# Reading an antibody–galectin interface, one change at a time

The starting design is an antibody Fv that sits across the loops and strands of a galectin, a sugar-binding protein, from the dolphin family (Delphinidae). All structures and binding effects here are computed, not measured.

Target sequence: MPPVYTLPHKISPVNGFEVGTVLRIRGVVPKDAARFYINLLCSDDPDSDIVLHFNPRLDESSVVMNTWKCGEWGLEELGFGPAFQRGERFDMLIIAQKDGFQVVIGDEEYHHYRYRISPERAFRCEVGGDVQLEFVKLF

Starting design: VH: QVQLVQSGAEVKKPGASVKVSCKAFGYTFLNYRMHWVRQAPGQGLEWVGWINPLVGKTNYAQKFQGRVTMTRDTSISTAYMELSRLRSDDTAVYYCARLDDPDNPRNLRAYWGQGTMVTVSS VL: DIQMTQSPSSVSASVGDRVTIACRASQSVGSYLNWYQQRPGKAPQLLIYAASSLASGVPSRFSGSGSGTDFTLTINSLQPEDFATYYCQQARYEPGTFGGGTKLEIK

In silico complex, binder last:
């Protein structure tokens, strides 16, 4: 029986995102999707810092990546190309490397997001918005 | 503390153009999109568009496409909205606003300028 | 564009009353629904985001509920400073469209 995900979906690494930690996400972008997100959070606090906000925007045909630190967004980093399409399945990885997160989509390197907050502070992973999750796992 | 300060009221004739400025204080101007929203007298709020001040990318409501231009000067943290070929139904208060993205699940914020009255009369 | 319909267009109430304002979207906007308060001659101010989350500094007498297409703003124990026009806004799709407004007059 395939797992059913209620959004927002939350998972928690025991020791944060240590170097070598991999988050794998598979899902379907709904045909009416506007946006969805993956947040690597320091805590469940509503004001929690966000180590990585990964935000595919179907309504803008782009992916926005950013950090929420001390009550403020940093500078946006943008990803482009057809990584996410309405009505289509995706399979992606977020890999904690020494100096940043390596994002891989469909077996291709997509973006390298250099750390602005130590990844070891990411004690929550939250996935929400316009997405149908099929698989979410930390390795 | 965040503050948006707009240029003063304008009176224009039909066919002219107007350029409204919005100076940002108390936050990093480049990190947030700037929205423009207008309100005709006695009427509701109408979204005009936004500018991403980092890269200069814009998105305009279809109704204004071809007549509106949004720009910015990052050295003085100032956004601009220019509306051309003015007509009487463009008479409105024009607001700039920092409207945080709705996909932030945390503590969403909005800050508005004081508004700029633009009157178009023959 | 998504049409946002507010009702009523105006309401008169007394200090201490409970007031309810409705907002309906022409299609589902999930929970991406904001409420703004606009006092006469002032810029709008955010009251509620994500359908039910109070913005910073907003008194607890304000509350929001709903999801999908039907949303409600409630003001418990109405105060004199609550005299204003209230707007809903969907924020799921661009353009982020506003409702027509509900003018609240205090007797």
């Amino acid at each position: 029986m395939p797992p059913v995900y209620t959004l927002p979906h939350k998972i928690s690494p025991v020791n944060g995102f240590e170097v070598g930690t991999v988050l794998r996400i598979r899902g379907v972008v709904p045909k009416d999707a506007a946006r969805f997100y993956i947040n690597l959070l320091c805590s469940d606090d509503p004001d929690s810092d966000i180590v990585l906000h990964f935000n595919p925007r179907l309504d803008e045909s782009s992916v926005v990546m950013n950090t929420w630190k001390c009550g403020e967004w940093g500078l946006e980093e943008l990803g482009f190309g057809p990584a996410f399409q309405r009505g289509e399945r995706f399979d992606m990885l977020i890999i904690a490397q020494k100096d940043g997160f390596q994002v891989v989509i469909g077996d291709e390197e997509y973006h390298h997001y250099r750390y602005r907050i130590s990844p070891e502070r990411a004690f929550r992973c939250e996935v929400g918005g316009d997405v149908q999750l099929e698989f979410v796992k930390l390795f | 503390q965040v503050q948006l300060v707009q240029s003063g009221a304008e009176v224009k004739k039909p066919g002219a153009s107007v350029k409204v400025s919005c100076k940002a204080f108390g936050y990093t101007f480049l990190n947030y999109r700037m929205h423009w929203v207008r309100q005709a007298p006695g009427q509701g709020l109408e979204w005009v568009g936004w500018i991403n001040p980092l890269v200069g990318k814009t998105n305009y409501a279809q109704k204004f496409q071809g007549r509106v231009t949004m720009t910015r000067d990052t050295s003085i943290s100032t956004a601009y909205m220019e509306l051309s070929r003015l007509r009487s139904d463009d008479t409105a208060v024009y607001y700039c606003a920092r409207l945080d993205d709705p996909d932030n699940p945390r503590n969403l914020r909005a800050y508005w300028g004081q508004g700029t009255m633009v009157t178009v009369s023959s | 564009d998504i049409q946002m319909t507010q009702s009523p267009s105006s309401v008169s109430a007394s200090v201490g009353d409970r007031v309810t304002i409705a907002c309906r979207a022409s299609q589902s906007v999930g929970s991406y629904l904001n409420w703004y308060q606009q006092r006469p001659g002032k810029a709008p101010q955010l009251l509620i985001y994500a359908a039910s989350s109070l913005a910073s500094g907003v008194p607890s007498r304000f509350s929001g509920s709903g999801s999908g297409t039907d949303f409600t703003l409630t003001i418990n124990s109405l105060q004199p400073e609550d005299f204003a026009t209230y707007y809903c806004q969907q924020a799921r799709y661009e353009p982020g469209t506003f409702g027509g407004g509900t003018k609240l007059e205090i007797k």

Residues are numbered sequentially along each chain, not by an antibody scheme. The heavy-chain loops CDR-H1 and CDR-H2 lie along target E72 to E76, while CDR-H3 reaches target R35, R57 and the loop around P46. Light-chain CDR-L3 meets target D32, A34, R35 and D130. Each step makes one change to the baseline, the best design so far.

## 1. Light-chain Y93S

Light-chain Y93 hydrogen-bonds to the backbone of target D32 and rests against A34. Does Y93S push predicted affinity up or down?

Down. The variant has no reliable placement on the target, so its contacts are uncertain, but serine is probably too short to replace tyrosine.

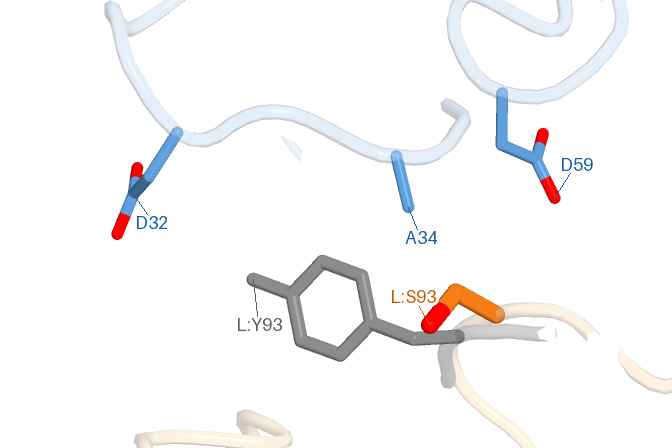
Light-chain Y93S, with the old side chain in gray, the new one in orange, and target D32, A34 and D59 in blue. Dashes in these pictures mark polar contacts in a single prediction; the discussion ignores those that don't recur across predictions.

## 2. Heavy-chain L30M

Heavy-chain L30 only grazes target L75. Is L30M expected to make the binder stick better?

No, predicted binding stays roughly where it was, and leucine is kept. Methionine settles against target L75, but heavy-chain T28 and N31 lose contacts nearby, which may cancel the gain.

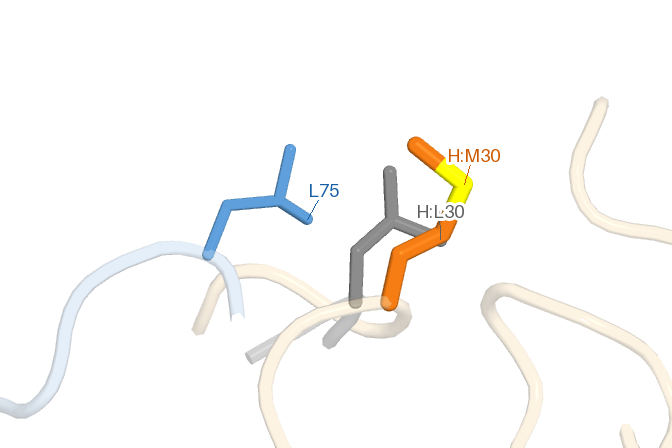
Heavy-chain L30M beside target L75.

## 3. Light-chain G30N

Light-chain G30 has no lasting contact with the target. Is there any predicted binding penalty from G30N?

None; it's a computed bonus, and G30N joins the baseline. Asparagine hydrogen-bonds to target D130, which glycine has no side chain to reach. That plausibly explains the gain, though several heavy-chain contacts also shift.

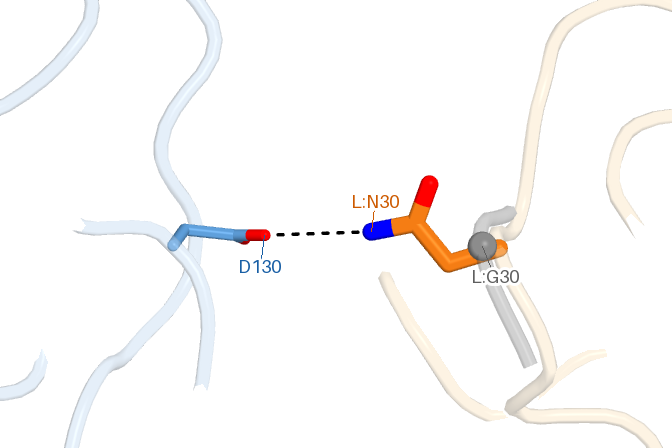
Light-chain G30N beside target D130.

## 4. Light-chain Y93S, with G30N in place

Light-chain Y93 still holds target A34 and the D32 backbone. Does Y93S now leave modelled binding increased, decreased or unchanged?

Decreased. Serine merely brushes target A34 and D59, and the backbone hydrogen bond is gone. Light-chain N30 apparently does not make the tyrosine dispensable.

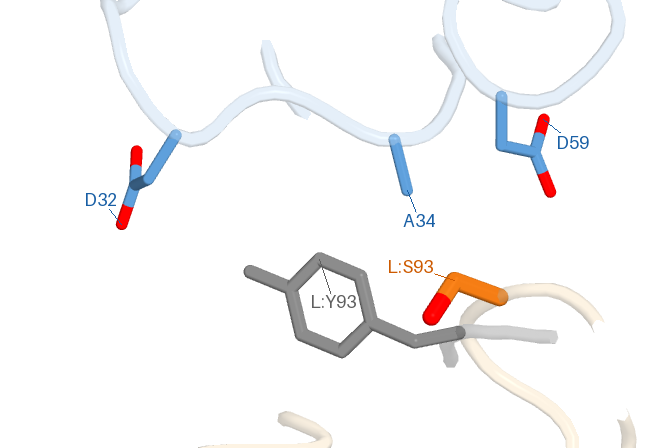
Light-chain Y93S with target D32, A34 and D59.

## 5. Light-chain R92N

Light-chain R92 forms salt bridges with target D32 and D130. Should we expect R92N to bind worse than the baseline?

Yes, the prediction is far worse, with no dependable bound arrangement. A short, neutral amide probably cannot replace a long, positive side chain between these aspartates.

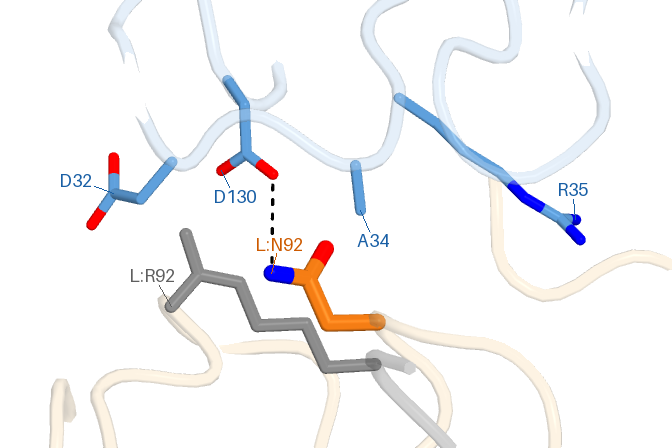
Light-chain R92N with target D32, A34, R35 and D130.

## 6. Heavy-chain P102Q

Heavy-chain P102 makes glancing contact with target R35. Is P102Q predicted to help, hurt or be neutral?

Neutral, so proline stays. Glutamine finds no steady partner, suggesting that neither side chain contributes much here.

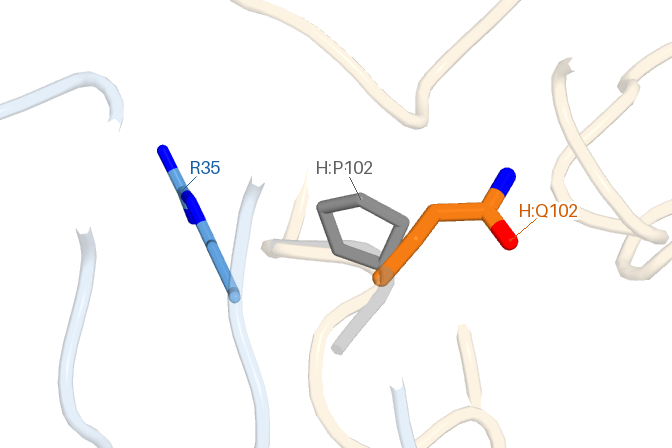
Heavy-chain P102Q near target R35.

## 7. Heavy-chain R33Y

Heavy-chain R33 forms a salt bridge with target E60 but sits near the target's positive R35 and R57. Which way does R33Y move computed affinity?

Down, by a large margin. Tyrosine hydrogen-bonds to target R57 and E60 and leans on E60, while heavy-chain Y32 loses its bond to target E72. The salt bridge seems to be worth more than the new bonds and the relief from repulsion together.

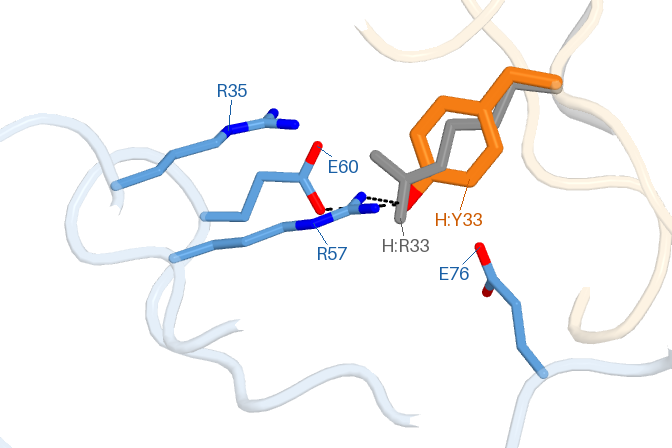
Heavy-chain R33Y with target R35, R57, E60 and E76.

## 8. Light-chain R92A

The baseline retains light-chain R92, paired with target D32 and D130. Does R92A improve the modelled grip?

No, predicted binding is far worse, and the variant cannot be placed with confidence. Alanine, like asparagine, gives up both charge and reach, the likely cause in each case.

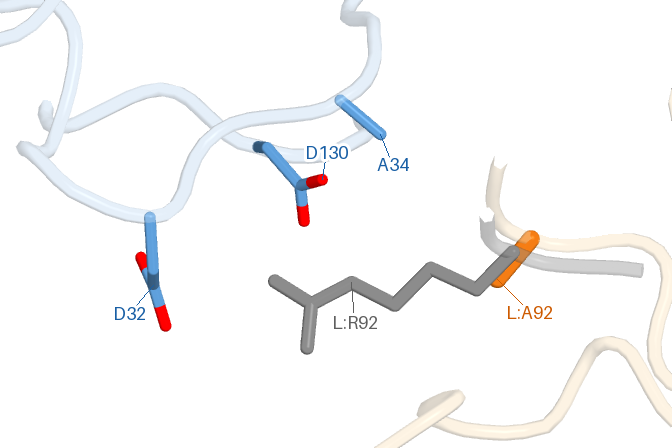
Light-chain R92A laid onto the earlier design's pose, with target D32, A34 and D130.

## 9. Heavy-chain N107D

Heavy-chain N107 hydrogen-bonds to target D47 in the starting design but has no consistent partner in this baseline. Does N107D carry a predicted binding cost?

None, and no bonus either, so asparagine remains. Aspartate is similarly unengaged, which may explain the tolerance, although heavy-chain R106 loses contact with target L41 and D45.

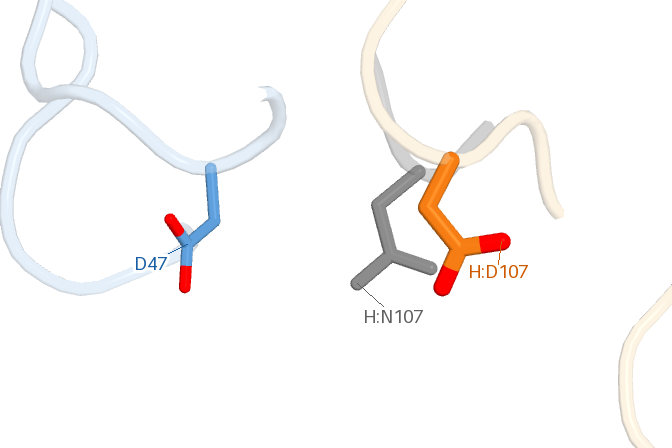
Heavy-chain N107D near target D47.

## 10. Heavy-chain L54K

Heavy-chain L54 lies against target L75. With L54K, is predicted binding stronger, weaker or unchanged?

Weaker. Lysine still rests on target L75, but heavy-chain N52 loses its hydrogen bond to target E76. The longer, charged side chain may unsettle its neighbours.

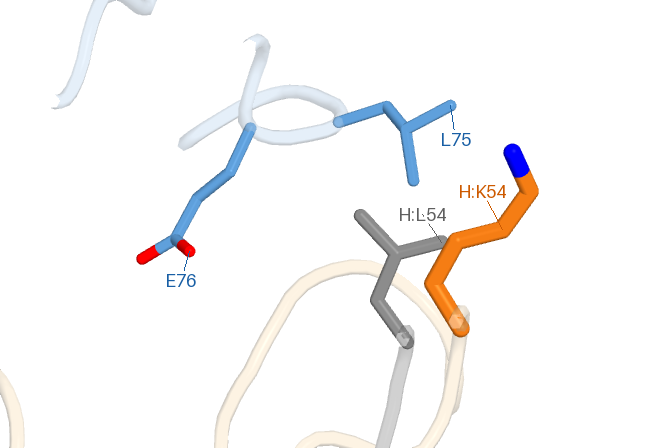
Heavy-chain L54K with target L75 and E76.

## 11. Heavy-chain N31Y

Heavy-chain N31 hydrogen-bonds to the backbone of target W73 and sits against G74 and L75. Is N31Y expected to bind less well than the baseline?

Yes, far less well in the prediction. Tyrosine covers target W73, G74 and L75 but lacks the backbone bond. This stretch appears to suit a compact polar partner better than a large ring.

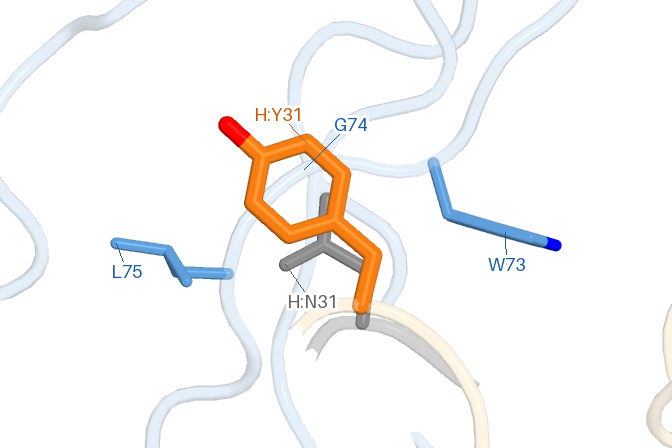
Heavy-chain N31Y with target W73, G74 and L75.

## 12. Heavy-chain Y32H

Heavy-chain Y32 presses against target W73 and hydrogen-bonds to its backbone and to target E72. Does Y32H help modelled binding, hurt it or leave it alone?

It hurts. Histidine keeps the packing and the E72 bond but misses the backbone, and heavy-chain N52 lets go of target E76. These losses probably outweigh new contacts between heavy-chain N107 and target D47.

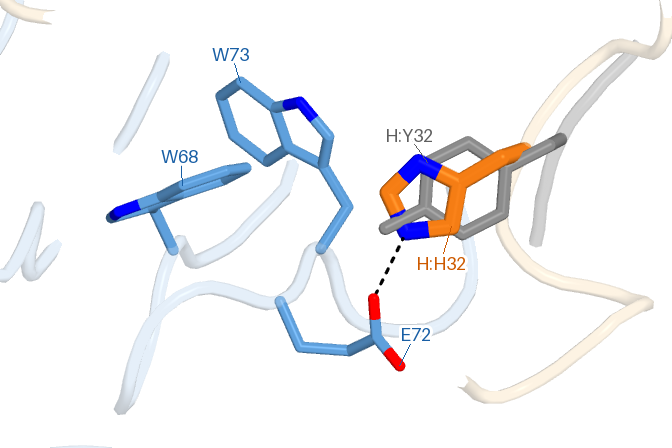
Heavy-chain Y32H with target W68, E72 and W73.

## 13. Heavy-chain L54G

Heavy-chain L54 still leans on target L75. Does removing its side chain with L54G send predicted affinity up or down?

Up, and L54G is carried forward with light-chain G30N. Glycine hardly reaches target L75, but heavy-chain N31 now bonds to that residue's backbone and packs against target W73. Less bulk may let the neighbouring loop sit closer, which also fits the result with lysine.

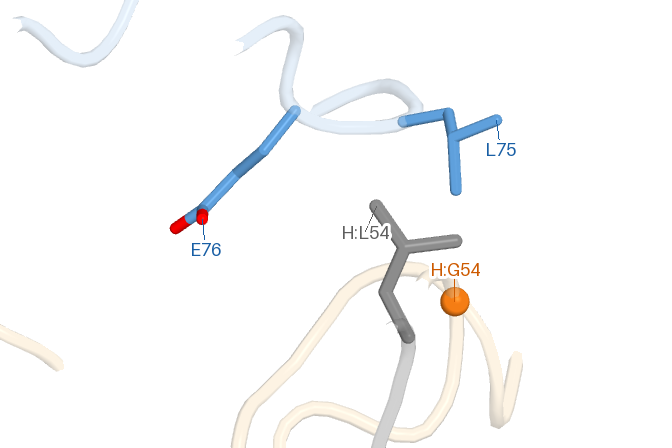
Heavy-chain L54G with target L75 and E76.

## 14. Heavy-chain Y32N

In the new baseline, heavy-chain Y32 keeps its packing and backbone bond with target W73. Is Y32N predicted to make the binder hold tighter?

No, computed binding gets worse. Asparagine makes no stable target contact. Together with the histidine result, this suggests that tyrosine's reach to the backbone matters.

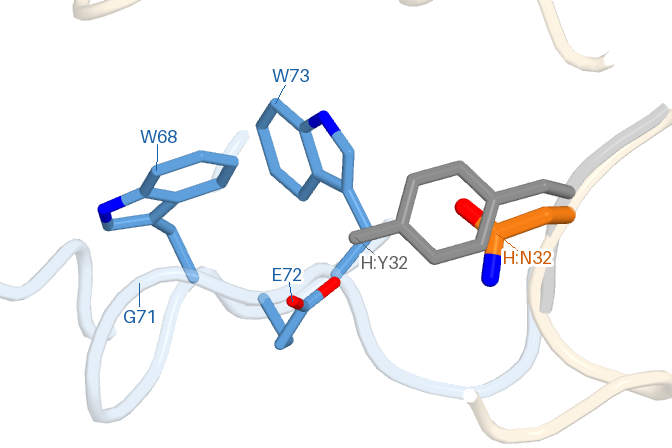
Heavy-chain Y32N with target W68, G71, E72 and W73.

## 15. Heavy-chain R106E

Heavy-chain R106 forms a salt bridge with target E126, bonds to the backbone of target D45 and P46, and rests on P46. Any predicted penalty for reversing its charge with R106E?

None; modelled binding improves, and R106E enters the baseline. Glutamate lies against target W68 and D47, despite sharing D47's charge. Heavy-chain P105 gains packing with target I50 and W68, and heavy-chain N104 bonds to target W73, while heavy-chain D103 loses its salt bridge to target R35. The glutamate's own contacts do not readily explain the gain, which may come from CDR-H3 settling differently.

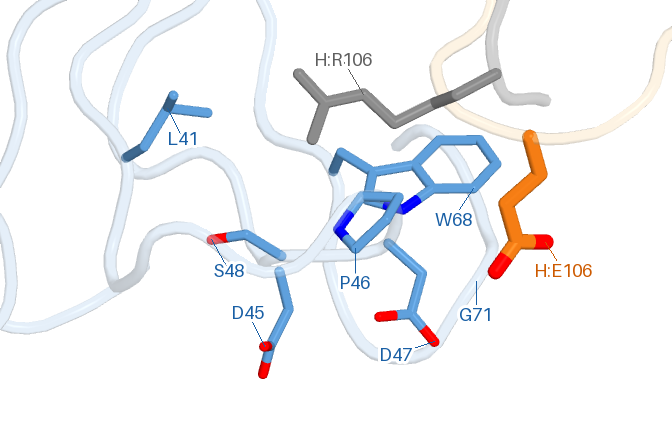
Heavy-chain R106E with target residues including D45, P46, D47 and W68.

## 16. Light-chain E94Y

Light-chain E94 bonds through its backbone to target D59 and touches both D59 and the like-charged E60. Does E94Y raise predicted binding, lower it or leave it unchanged?

It is essentially unchanged, so glutamate stays. Tyrosine keeps the backbone bond and the packing, suggesting that these matter more than the charge.

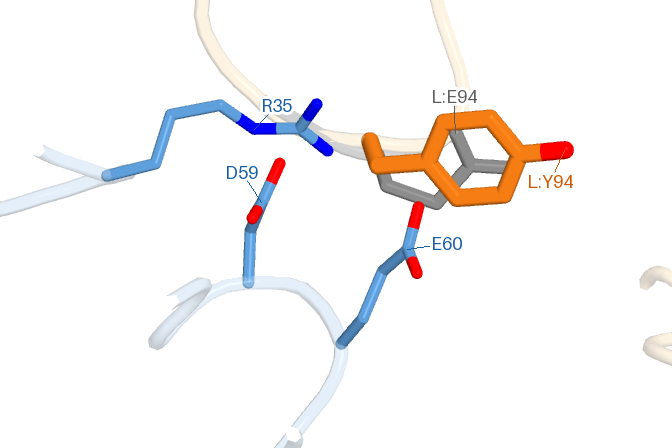
Light-chain E94Y with target R35, D59 and E60.

## 17. Light-chain Y93A

Light-chain Y93 continues to engage target A34 and the D32 backbone. Would we expect Y93A to bind worse than the baseline?

Yes, it is predicted to be worse. Alanine touches target D59 but loses the tyrosine's contacts. Like serine, it is probably too small.

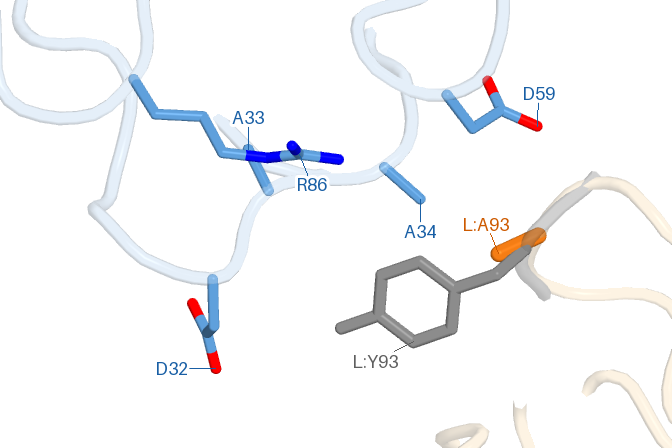
Light-chain Y93A with target D32, A33, A34, D59 and R86.

## What this target wants from a binder

The best design in the series comes from step 15 and combines light-chain G30N with heavy-chain L54G and R106E. It is predicted to bind far better than the starting design, with a confidently modelled interface.

Final design: VH: QVQLVQSGAEVKKPGASVKVSCKAFGYTFLNYRMHWVRQAPGQGLEWVGWINPGVGKTNYAQKFQGRVTMTRDTSISTAYMELSRLRSDDTAVYYCARLDDPDNPENLRAYWGQGTMVTVSS VL: DIQMTQSPSSVSASVGDRVTIACRASQSVNSYLNWYQQRPGKAPQLLIYAASSLASGVPSRFSGSGSGTDFTLTINSLQPEDFATYYCQQARYEPGTFGGGTKLEIK

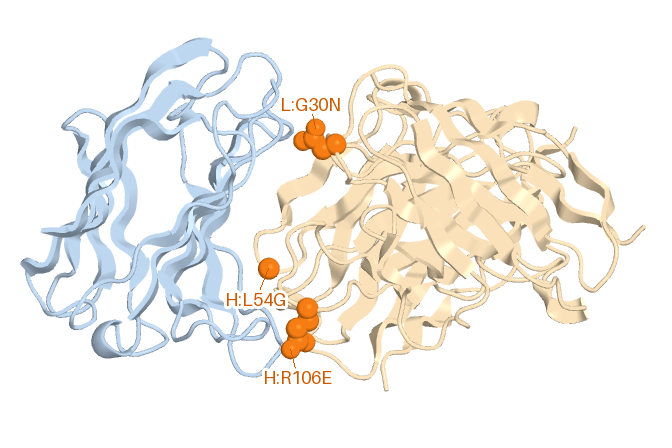
The whole final complex, with the target in pale blue, the binder in pale orange and side chains that differ from the start as orange spheres.

The predictions favor arginine at light-chain 92, facing target D32 and D130, and at heavy-chain 33, facing target E60 and E76. They also favor side chains that reach the target's backbone: heavy-chain N31 and Y32 at target W73, and light-chain Y93 at target D32. Asparagine is preferred to glycine at light-chain 30, although its bond to target D130 is not among the final design's main contacts.

Elsewhere, the fit of whole loops seems to count. The models favor glycine at heavy-chain 54, and glutamate at heavy-chain 106, with CDR-H3 lying against target I50, W68 and W73. Heavy-chain 30, 102 and 107 and light-chain 94 each tolerate the replacement tried.

The predictions argue against neutralizing light-chain R92 or heavy-chain R33, shrinking light-chain Y93 or heavy-chain Y32, and placing a large ring at heavy-chain 31 or lysine at heavy-chain 54.